# Designing a minibinder against a TlpA family reductase

The target is a TlpA family protein disulfide reductase from Chitinophagales.

Target sequence: MRKSLLIFLGTLLSTSVLSQELNIVSYQELEKIISASPGKPRLINLWATWCKPCVEEMPYFLTAQERYKDKVEFIFVSLDFMSQTPKVKEMIKKLSMQGTLVQLNEPGGDWINKLDKNWSGAIPYTVLYLPNGEIKEHYDAFSSLEDLITFIDTHFSK

Starting binder sequence: SEEIRKVLEKYGVPYEVIVKYLLKYPDVDPEEFLKEQFKDELDEEEKKAIEEFIEEIREARAAQ

Predicted starting complex, target first:
Amino acid sequence: MRKSLLIFLGTLLSTSVLSQELNIVSYQELEKIISASPGKPRLINLWATWCKPCVEEMPYFLTAQERYKDKVEFIFVSLDFMSQTPKVKEMIKKLSMQGTLVQLNEPGGDWINKLDKNWSGAIPYTVLYLPNGEIKEHYDAFSSLEDLITFIDTHFSK
Amino acid sequence: SEEIRKVLEKYGVPYEVIVKYLLKYPDVDPEEFLKEQFKDELDEEEKKAIEEFIEEIREARAAQ
């Protein structure tokens, strides 16, 4: 028996490379996810299936994710209603989203100010957590892949 | 408005997120949007709260 045969049986197991596990999290659990890799930049994108500009910019993040895959942690946080979790899963498949995929289930809006006291709650919203403790926010959609890459490179190249 | 917040929060989404979206995109019909999110899951008190929210959005849009 060779590990190679187990890798071919892992054609079903390597559907795990294509399959996306969506975790339902509280804001406290999201904070733990963000802080789990403090030595890396963590890029958090808040989106929803009903948010057209969120969905339209998602391809930029997927391309950037591949560009920075060992250097930046990408965390996608769905703000869809809990009644819409099946739709979130369907959209994840449709867009081929990968990485850390969560849907936020947090009663109340107090977390909005805890995340960013200058944020209105409007999505799309992107925030980059740097290892030095700095936090860089981007409000509204990115206009292009180049704008997203410039945002990351400007702060990452320290 | 407190009852509206309770309905939205039961499903895990802050009032502020939904208000900002509906005000930013006035072409989105708030009734169609919200009914799509909840379908038939709301009880009668919750439906009434959502109808009040729809009217609040329409009034806020008219004031812009």
């Amino acid at each position: 028996m060779r590990k190679s045969l187990l890798i071919f049986l892992g054609t079903l197991l390597s559907t795990s490379v294509l399959s996306q596990e969506l975790n339902i999290v509280s804001y406290q659990e999201l904070e733990k996810i963000i802080s789990a890799s403090p030595g890396k930049p963590r890029l958090i994108n808040l989106w929803a299936t009903w948010c057209k500009p969120c969905v339209e910019e998602m391809p930029y993040f997927l391309t950037a994710q591949e560009r920075y895959k060992d250097k930046v942690e990408f965390i996608f946080v769905s703000l869809d209603f809990m009644s819409q979790t099946p739709k979130v899963k369907e959209m994840i498949k449709k867009l081929s989203m990968q990485g850390t995929l969560v849907q936020l289930n947090e009663p109340g809006g107090d977390w909005i100010n805890k995340l960013d006291k200058n944020w209105s709650g409007a999505i799309p919203y992107t925030v980059l957590y740097l290892p030095n403790g700095e936090i860089k926010e981007h409000y509204d959609a990115f206009s292009s892949l180049e704008d997203l890459i410039t945002f990351i490179d400007t702060h990452f190249s320290k | 408005s407190e009852e509206i917040r309770k309905v939205l929060e039961k499903y895990g989404v802050p009032y502020e997120v939904i208000v900002k979206y509906l005000l930013k995109y006035p072409d989105v019909d708030p009734e169609e949007f919200l009914k799509e999110q909840f379908k038939d899951e709301l009880d009668e008190e919750e439906k009434k709260a959502i109808e009040e929210f729809i009217e609040e959005i329409r009034e806020a849009r008219a004031a812009q």

Every structure and binding effect described here is predicted by computation, not measured.

## The binder's helices along target F81 and W50

Binder Y11, in helix 1, rests against target F81 and shares a backbone hydrogen bond with target M82. Should Y11I be avoided?

Yes, predicted binding drops, and the starting design remains the running best. I11 still meets F81, but the M82 bond disappears, as does one from binder E36 to target Q84. A β-branched side chain may hold the backbone less suitably here.

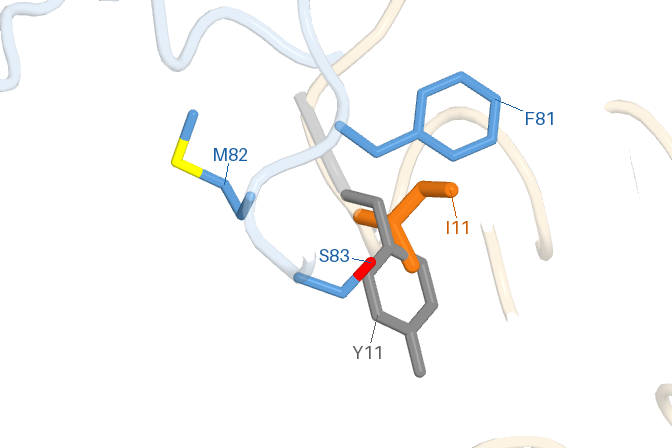
Y11I, with the old side chain in gray, the new one in orange, and target F81, M82 and S83 in blue. The close-ups each come from a single predicted structure, whose polar contacts are dashed; the text counts only contacts that most of the models share.

In helix 2, binder I18 lies against target W50 and F81, and binder K20 against target S120 and A122. What does I18E/K20I do to affinity?

It sharply reduces predicted affinity. E18 only grazes W50 and leaves F81, while I20 adds target G121. A charge beside the aromatic rings is the likelier problem, though neither mutation is tested alone.

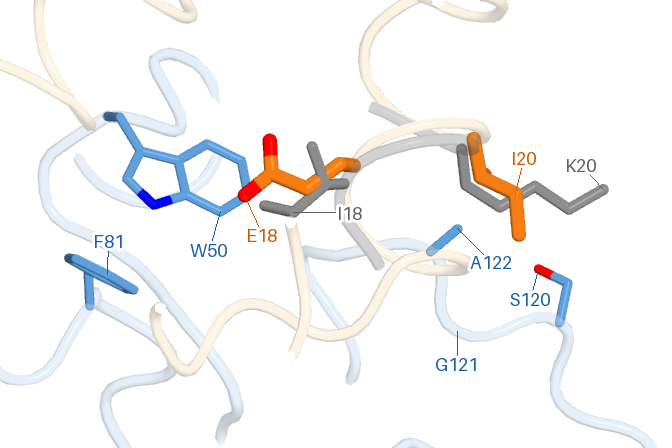
I18E/K20I with target W50, F81, S120, G121 and A122.

Binder Q37, in helix 3, touches target F81, and its backbone hydrogen-bonds to target S83 and Q84. Is Q37T a gain, a loss or neutral?

A predicted loss. T37 keeps F81 and S83, but both it and binder E36 lose their bonds to Q84. Short, branched threonine may disturb this part of the helix.

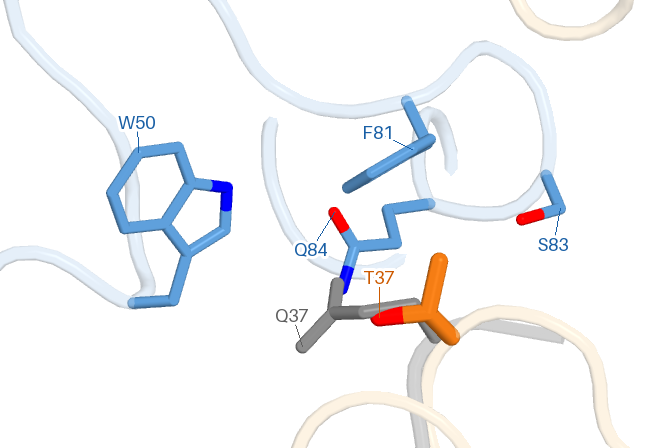
Q37T with target W50, F81, S83 and Q84.

Binder I18 again starts on target W50 and F81, and binder K20 on target S120 and A122. Does I18L/K20Q make a better, worse or equivalent binder?

A worse one, as modelled. Both new residues keep the same partners, so the contacts do not explain the drop or show which mutation causes it.

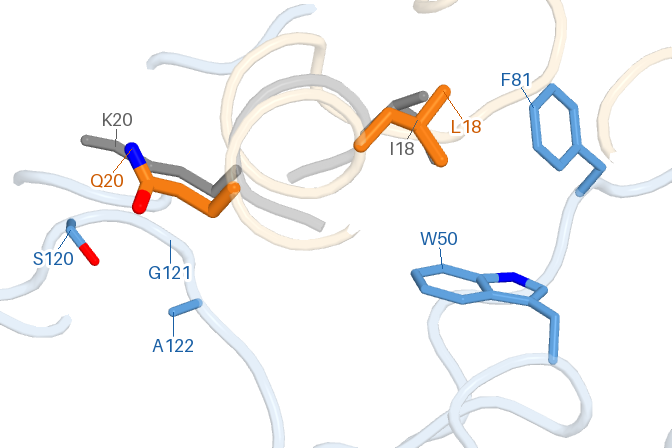
I18L/K20Q with target W50, F81, S120, G121 and A122.

What verdict would you give Q37R, which replaces the binder glutamine beside target F81, S83 and Q84?

Unfavourable: computed binding goes down. R37 adds packing against target W50 and Q84 but loses the backbone bond to Q84, as threonine does. Its positive charge also comes near target K87, and repulsion may add to the cost.

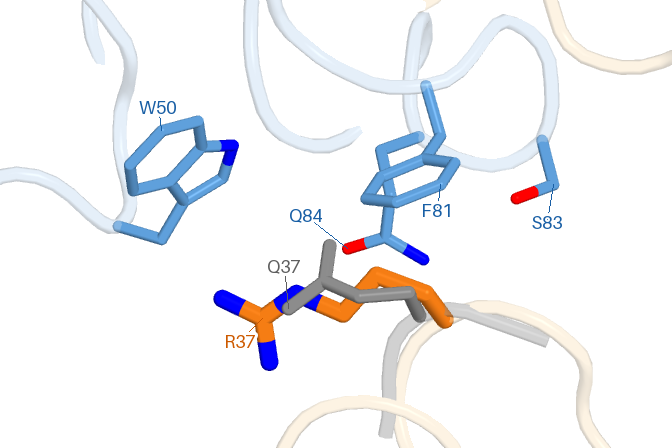
Q37R with target W50, F81, S83 and Q84.

## The loop after helix 1 and its surroundings

Binder V13 sits in the loop after helix 1, against target F81. Should V13G be avoided?

No, it boosts predicted binding and becomes the running best. G13 hardly reaches F81, and binder P14 leaves target G109 and I112, but binder E16 and V17 gain target I112 and I123, respectively. Removing bulk may let helix 2 settle more comfortably.

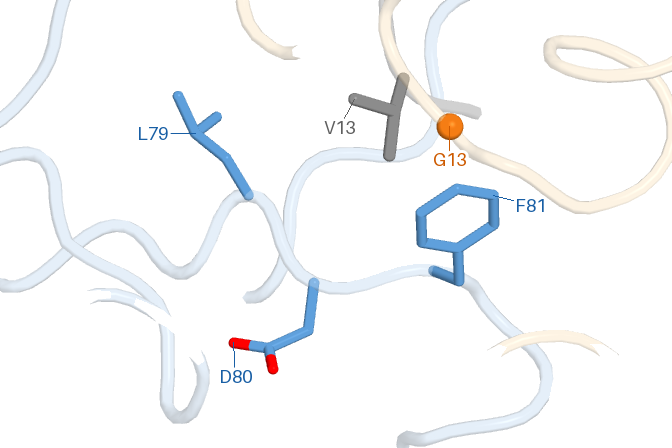
V13G with target L79, D80 and F81.

Binder F38, in helix 3, leans on target F81. What does F38L do to affinity?

It leaves predicted affinity about the same and is not kept at this step. L38 has no stable target contact, and the binder shifts: its Y15 reaches F81 while its L8 lets go. Gains and losses may cancel.

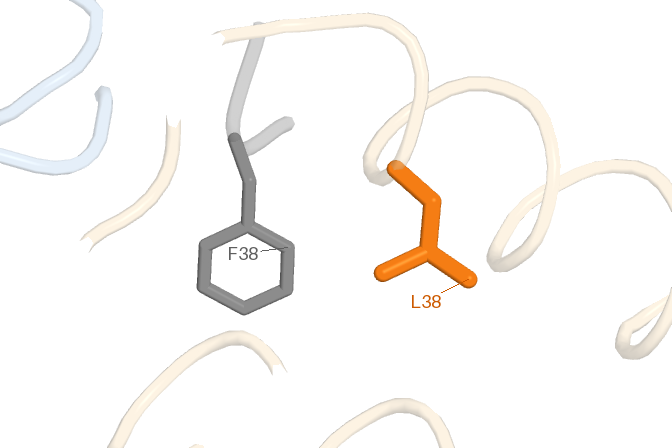
F38L, with the old binder laid onto the new pose and no target residue close enough to draw.

Binder R5, in helix 1, only brushes target G109, as binder G13 does target F81. Would you label R5Y/G13K a gain, a loss or neutral?

A large predicted loss. Y5 makes no lasting contact, while K13 hydrogen-bonds to the backbone of target L79, D80 and L104. The contacts gained with V13G vanish, suggesting that lysine displaces helix 2, although R5Y may also contribute.

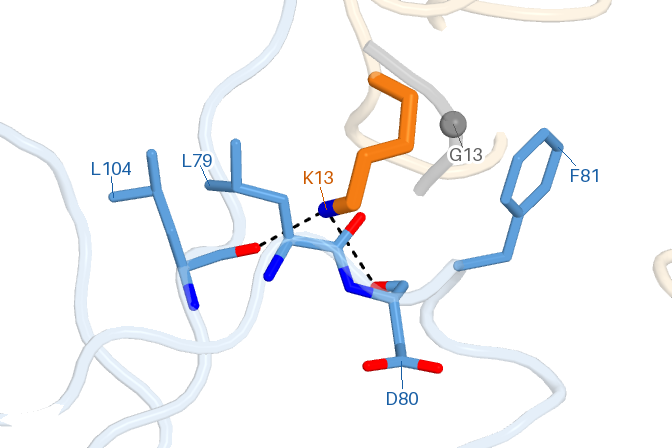
G13K with target L79, D80, F81 and L104.

In the running best, helix 1 residue E9 touches target P107 and G108 and hydrogen-bonds to the G108 backbone. Is the E9R binder better, worse or equivalent?

Worse, by prediction. R9 retains only P107. Glutamate can accept a hydrogen bond from a backbone NH and arginine's side chain cannot, which may explain the loss.

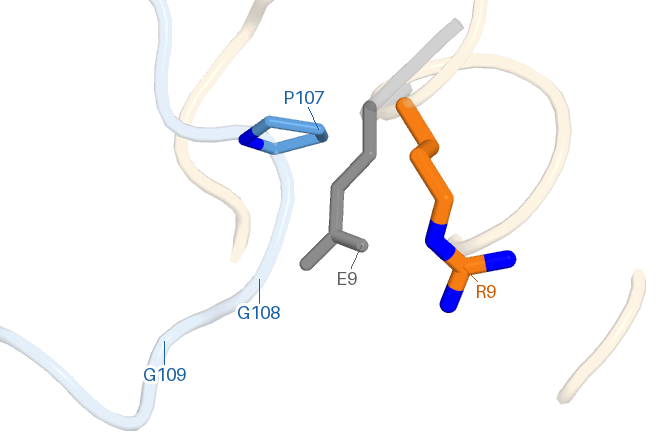
E9R with target P107, G108 and G109.

Binder P14 begins helix 2, against target L79 and W111. What is your verdict on P14N?

Favourable: expected binding goes up, making V13G/P14N the running best. N14 hydrogen-bonds to the backbone of target G108, and binder Y11 and G12 gain backbone bonds with target S83 and M82, respectively. Replacing rigid proline may free the loop to pair with the target, outweighing the lost bond from binder Y21 to target W50.

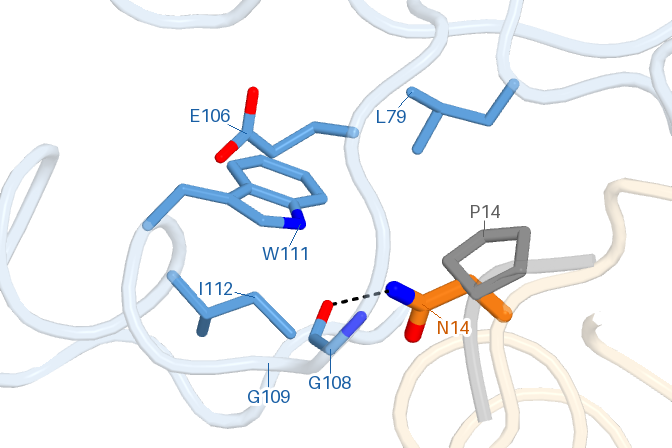
P14N with target L79, E106, G108, G109, W111 and I112.

Binder G12 now pairs with the backbone of target M82. Binder K24, in helix 2, bonds to the backbone of target Y139 and forms a salt bridge with target D140. Should G12H/K24F be avoided?

Yes, predicted binding drops steeply. H12 touches M82 and bonds to target N105, but the loop's backbone pairing is lost, and F24 has no steady partner. Either the altered loop or the missing salt bridge could be responsible.

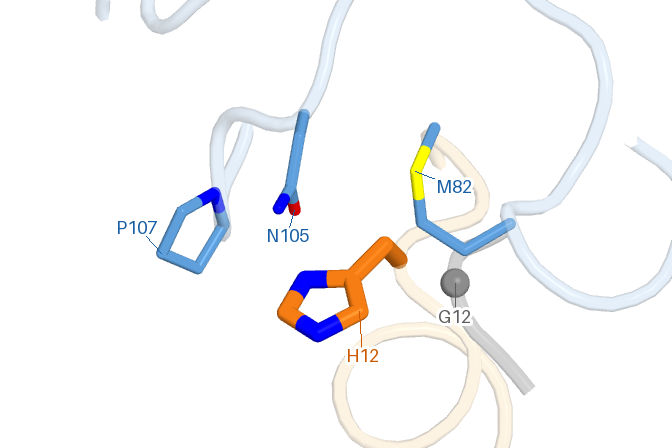
G12H with target M82, N105 and P107.

## Across the loop and helices 2 to 4

Binder A49, in helix 4, has no persistent contact with the target. What does A49V do to affinity?

Computed affinity is essentially unchanged, and the mutation is not kept. V49 does not engage the target either, which probably explains why.

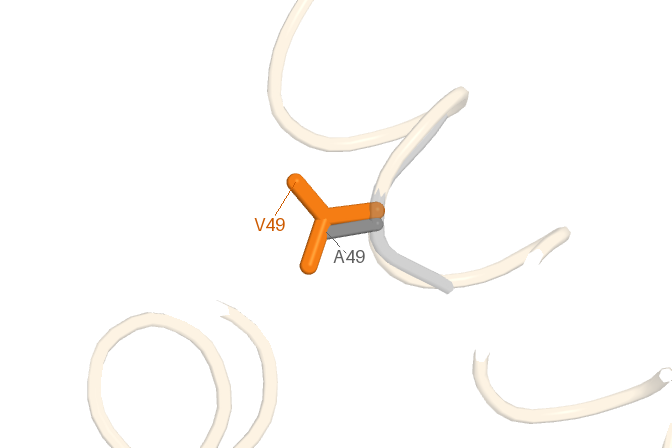
A49V, with no target residue close enough to draw.

Back in the loop, binder G13 just grazes target F81. Is G13A a gain, a loss or neutral?

Neutral in the prediction, so glycine stays. A13 settles against F81 while binder L8 and Y11 lose that ring. Taken with the valine and lysine variants, this suggests room for only a small residue.

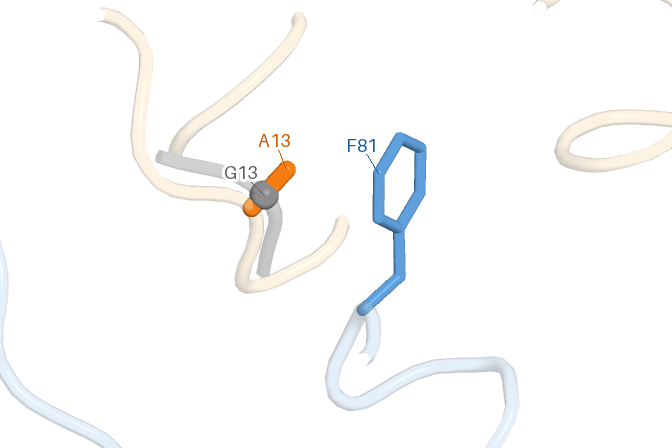
G13A with target F81.

Binder Q37 now touches target W50 and F81, with its backbone bonded to target Q84. Does Q37Y give a better, worse or equivalent binder?

A worse binder, as computed. Y37 hydrogen-bonds to target W50 and D80, but the Q84 bond goes, along with the one between binder G12 and target M82. The large ring may make its contacts at the expense of the surrounding fit.

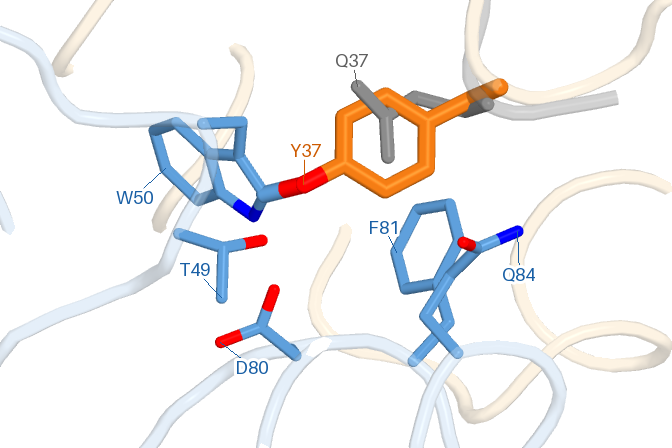
Q37Y with target T49, W50, D80, F81 and Q84.

Binder I18 sits on target W50 and F81, while binder K24 holds target Y139 and D140. What verdict would you give I18M/K24S?

Strongly unfavourable: predicted binding falls a long way. M18 keeps both aromatic partners, but S24 loses the hydrogen bond and salt bridge. Losing lysine is a plausible cause, yet every variant at position 18 also fares worse, so methionine may share the blame.

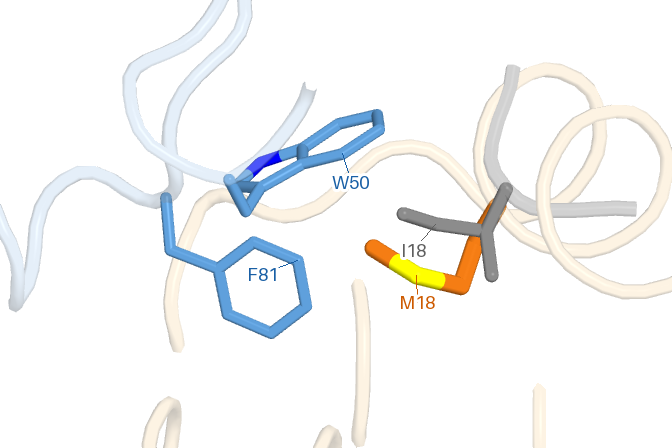
I18M with target W50 and F81.

In helix 3, binder L34 has no stable target contact, and binder F38 touches target F81. Should L34F/F38L be avoided?

No, it improves predicted binding, and both mutations join the running best. Neither new residue steadily touches the target, but the binder shifts. Its N14 bonds to the backbone of target L79, and its Y15 meets F81 as its L8 and Y11 leave. Repacking within the binder may be the reason. F38L alone was neutral, but that step preceded P14N, so L34F cannot take sole credit.

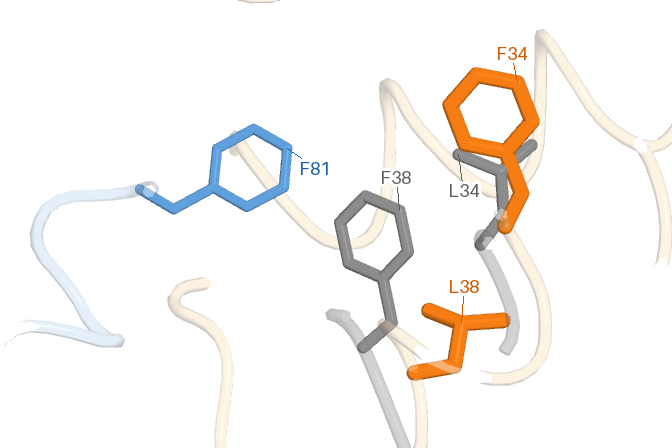
L34F/F38L with target F81.

In helix 2, binder E16 touches target I112, and binder V17 nestles among target L79, W111, I112 and I123. What does E16F/V17I do to affinity?

Modelled affinity stays about level, and the pair is not kept. F16 remains on I112 and I17 adds target W50, W119 and G121. Bonds from binder N14 to target L79 and from binder E46 to target S83 are lost, perhaps offsetting the extra packing.

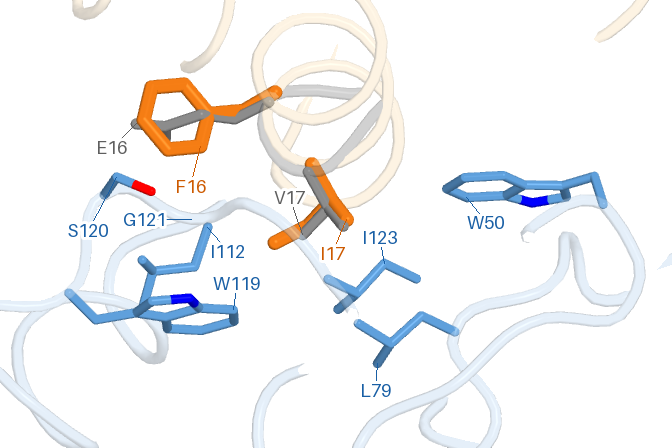
E16F/V17I with target W50, L79, I112, W119, G121 and I123.

## The interface as a whole

The best design overall carries V13G/P14N/L34F/F38L. It is predicted to bind far better than the start, with a confidently modelled interface.

Final binder sequence: SEEIRKVLEKYGGNYEVIVKYLLKYPDVDPEEFFKEQLKDELDEEEKKAIEEFIEEIREARAAQ

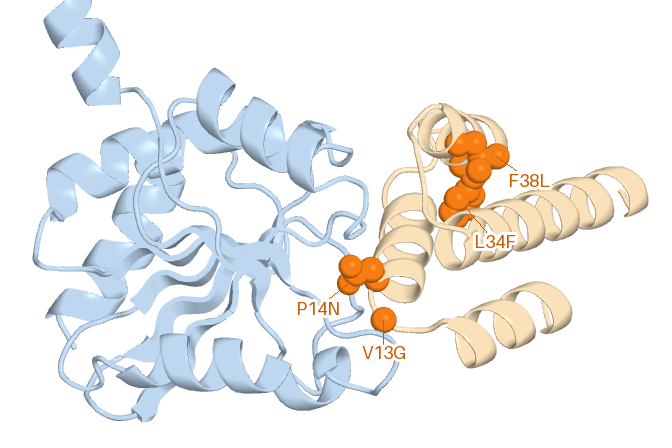
The final complex, with the target in pale blue, the binder in pale orange and the side chains that differ from the start as orange spheres.

The predictions favour nonpolar cover for the target's hydrophobic surface. Binder I18, Y21 and F33 meet target W50, binder Y15, I18 and I50 meet target F81, and binder V17 fills the patch around target W111. Polar contacts border these: binder K24 pairs with target D140, binder D40 with target K87, and binder Q37 and E46 bond to target Q84 and S83, respectively.

In the binder, the predictions also favour glycine or alanine at 13, asparagine over proline at 14, and F34 together with L38. They count against isoleucine at 11, arginine at 9, and threonine, arginine or tyrosine at 37. Replacing hydrophobic I18 or positive K24, or putting large side chains at 12 and 13, also looks best avoided, although that evidence comes mostly from paired mutations.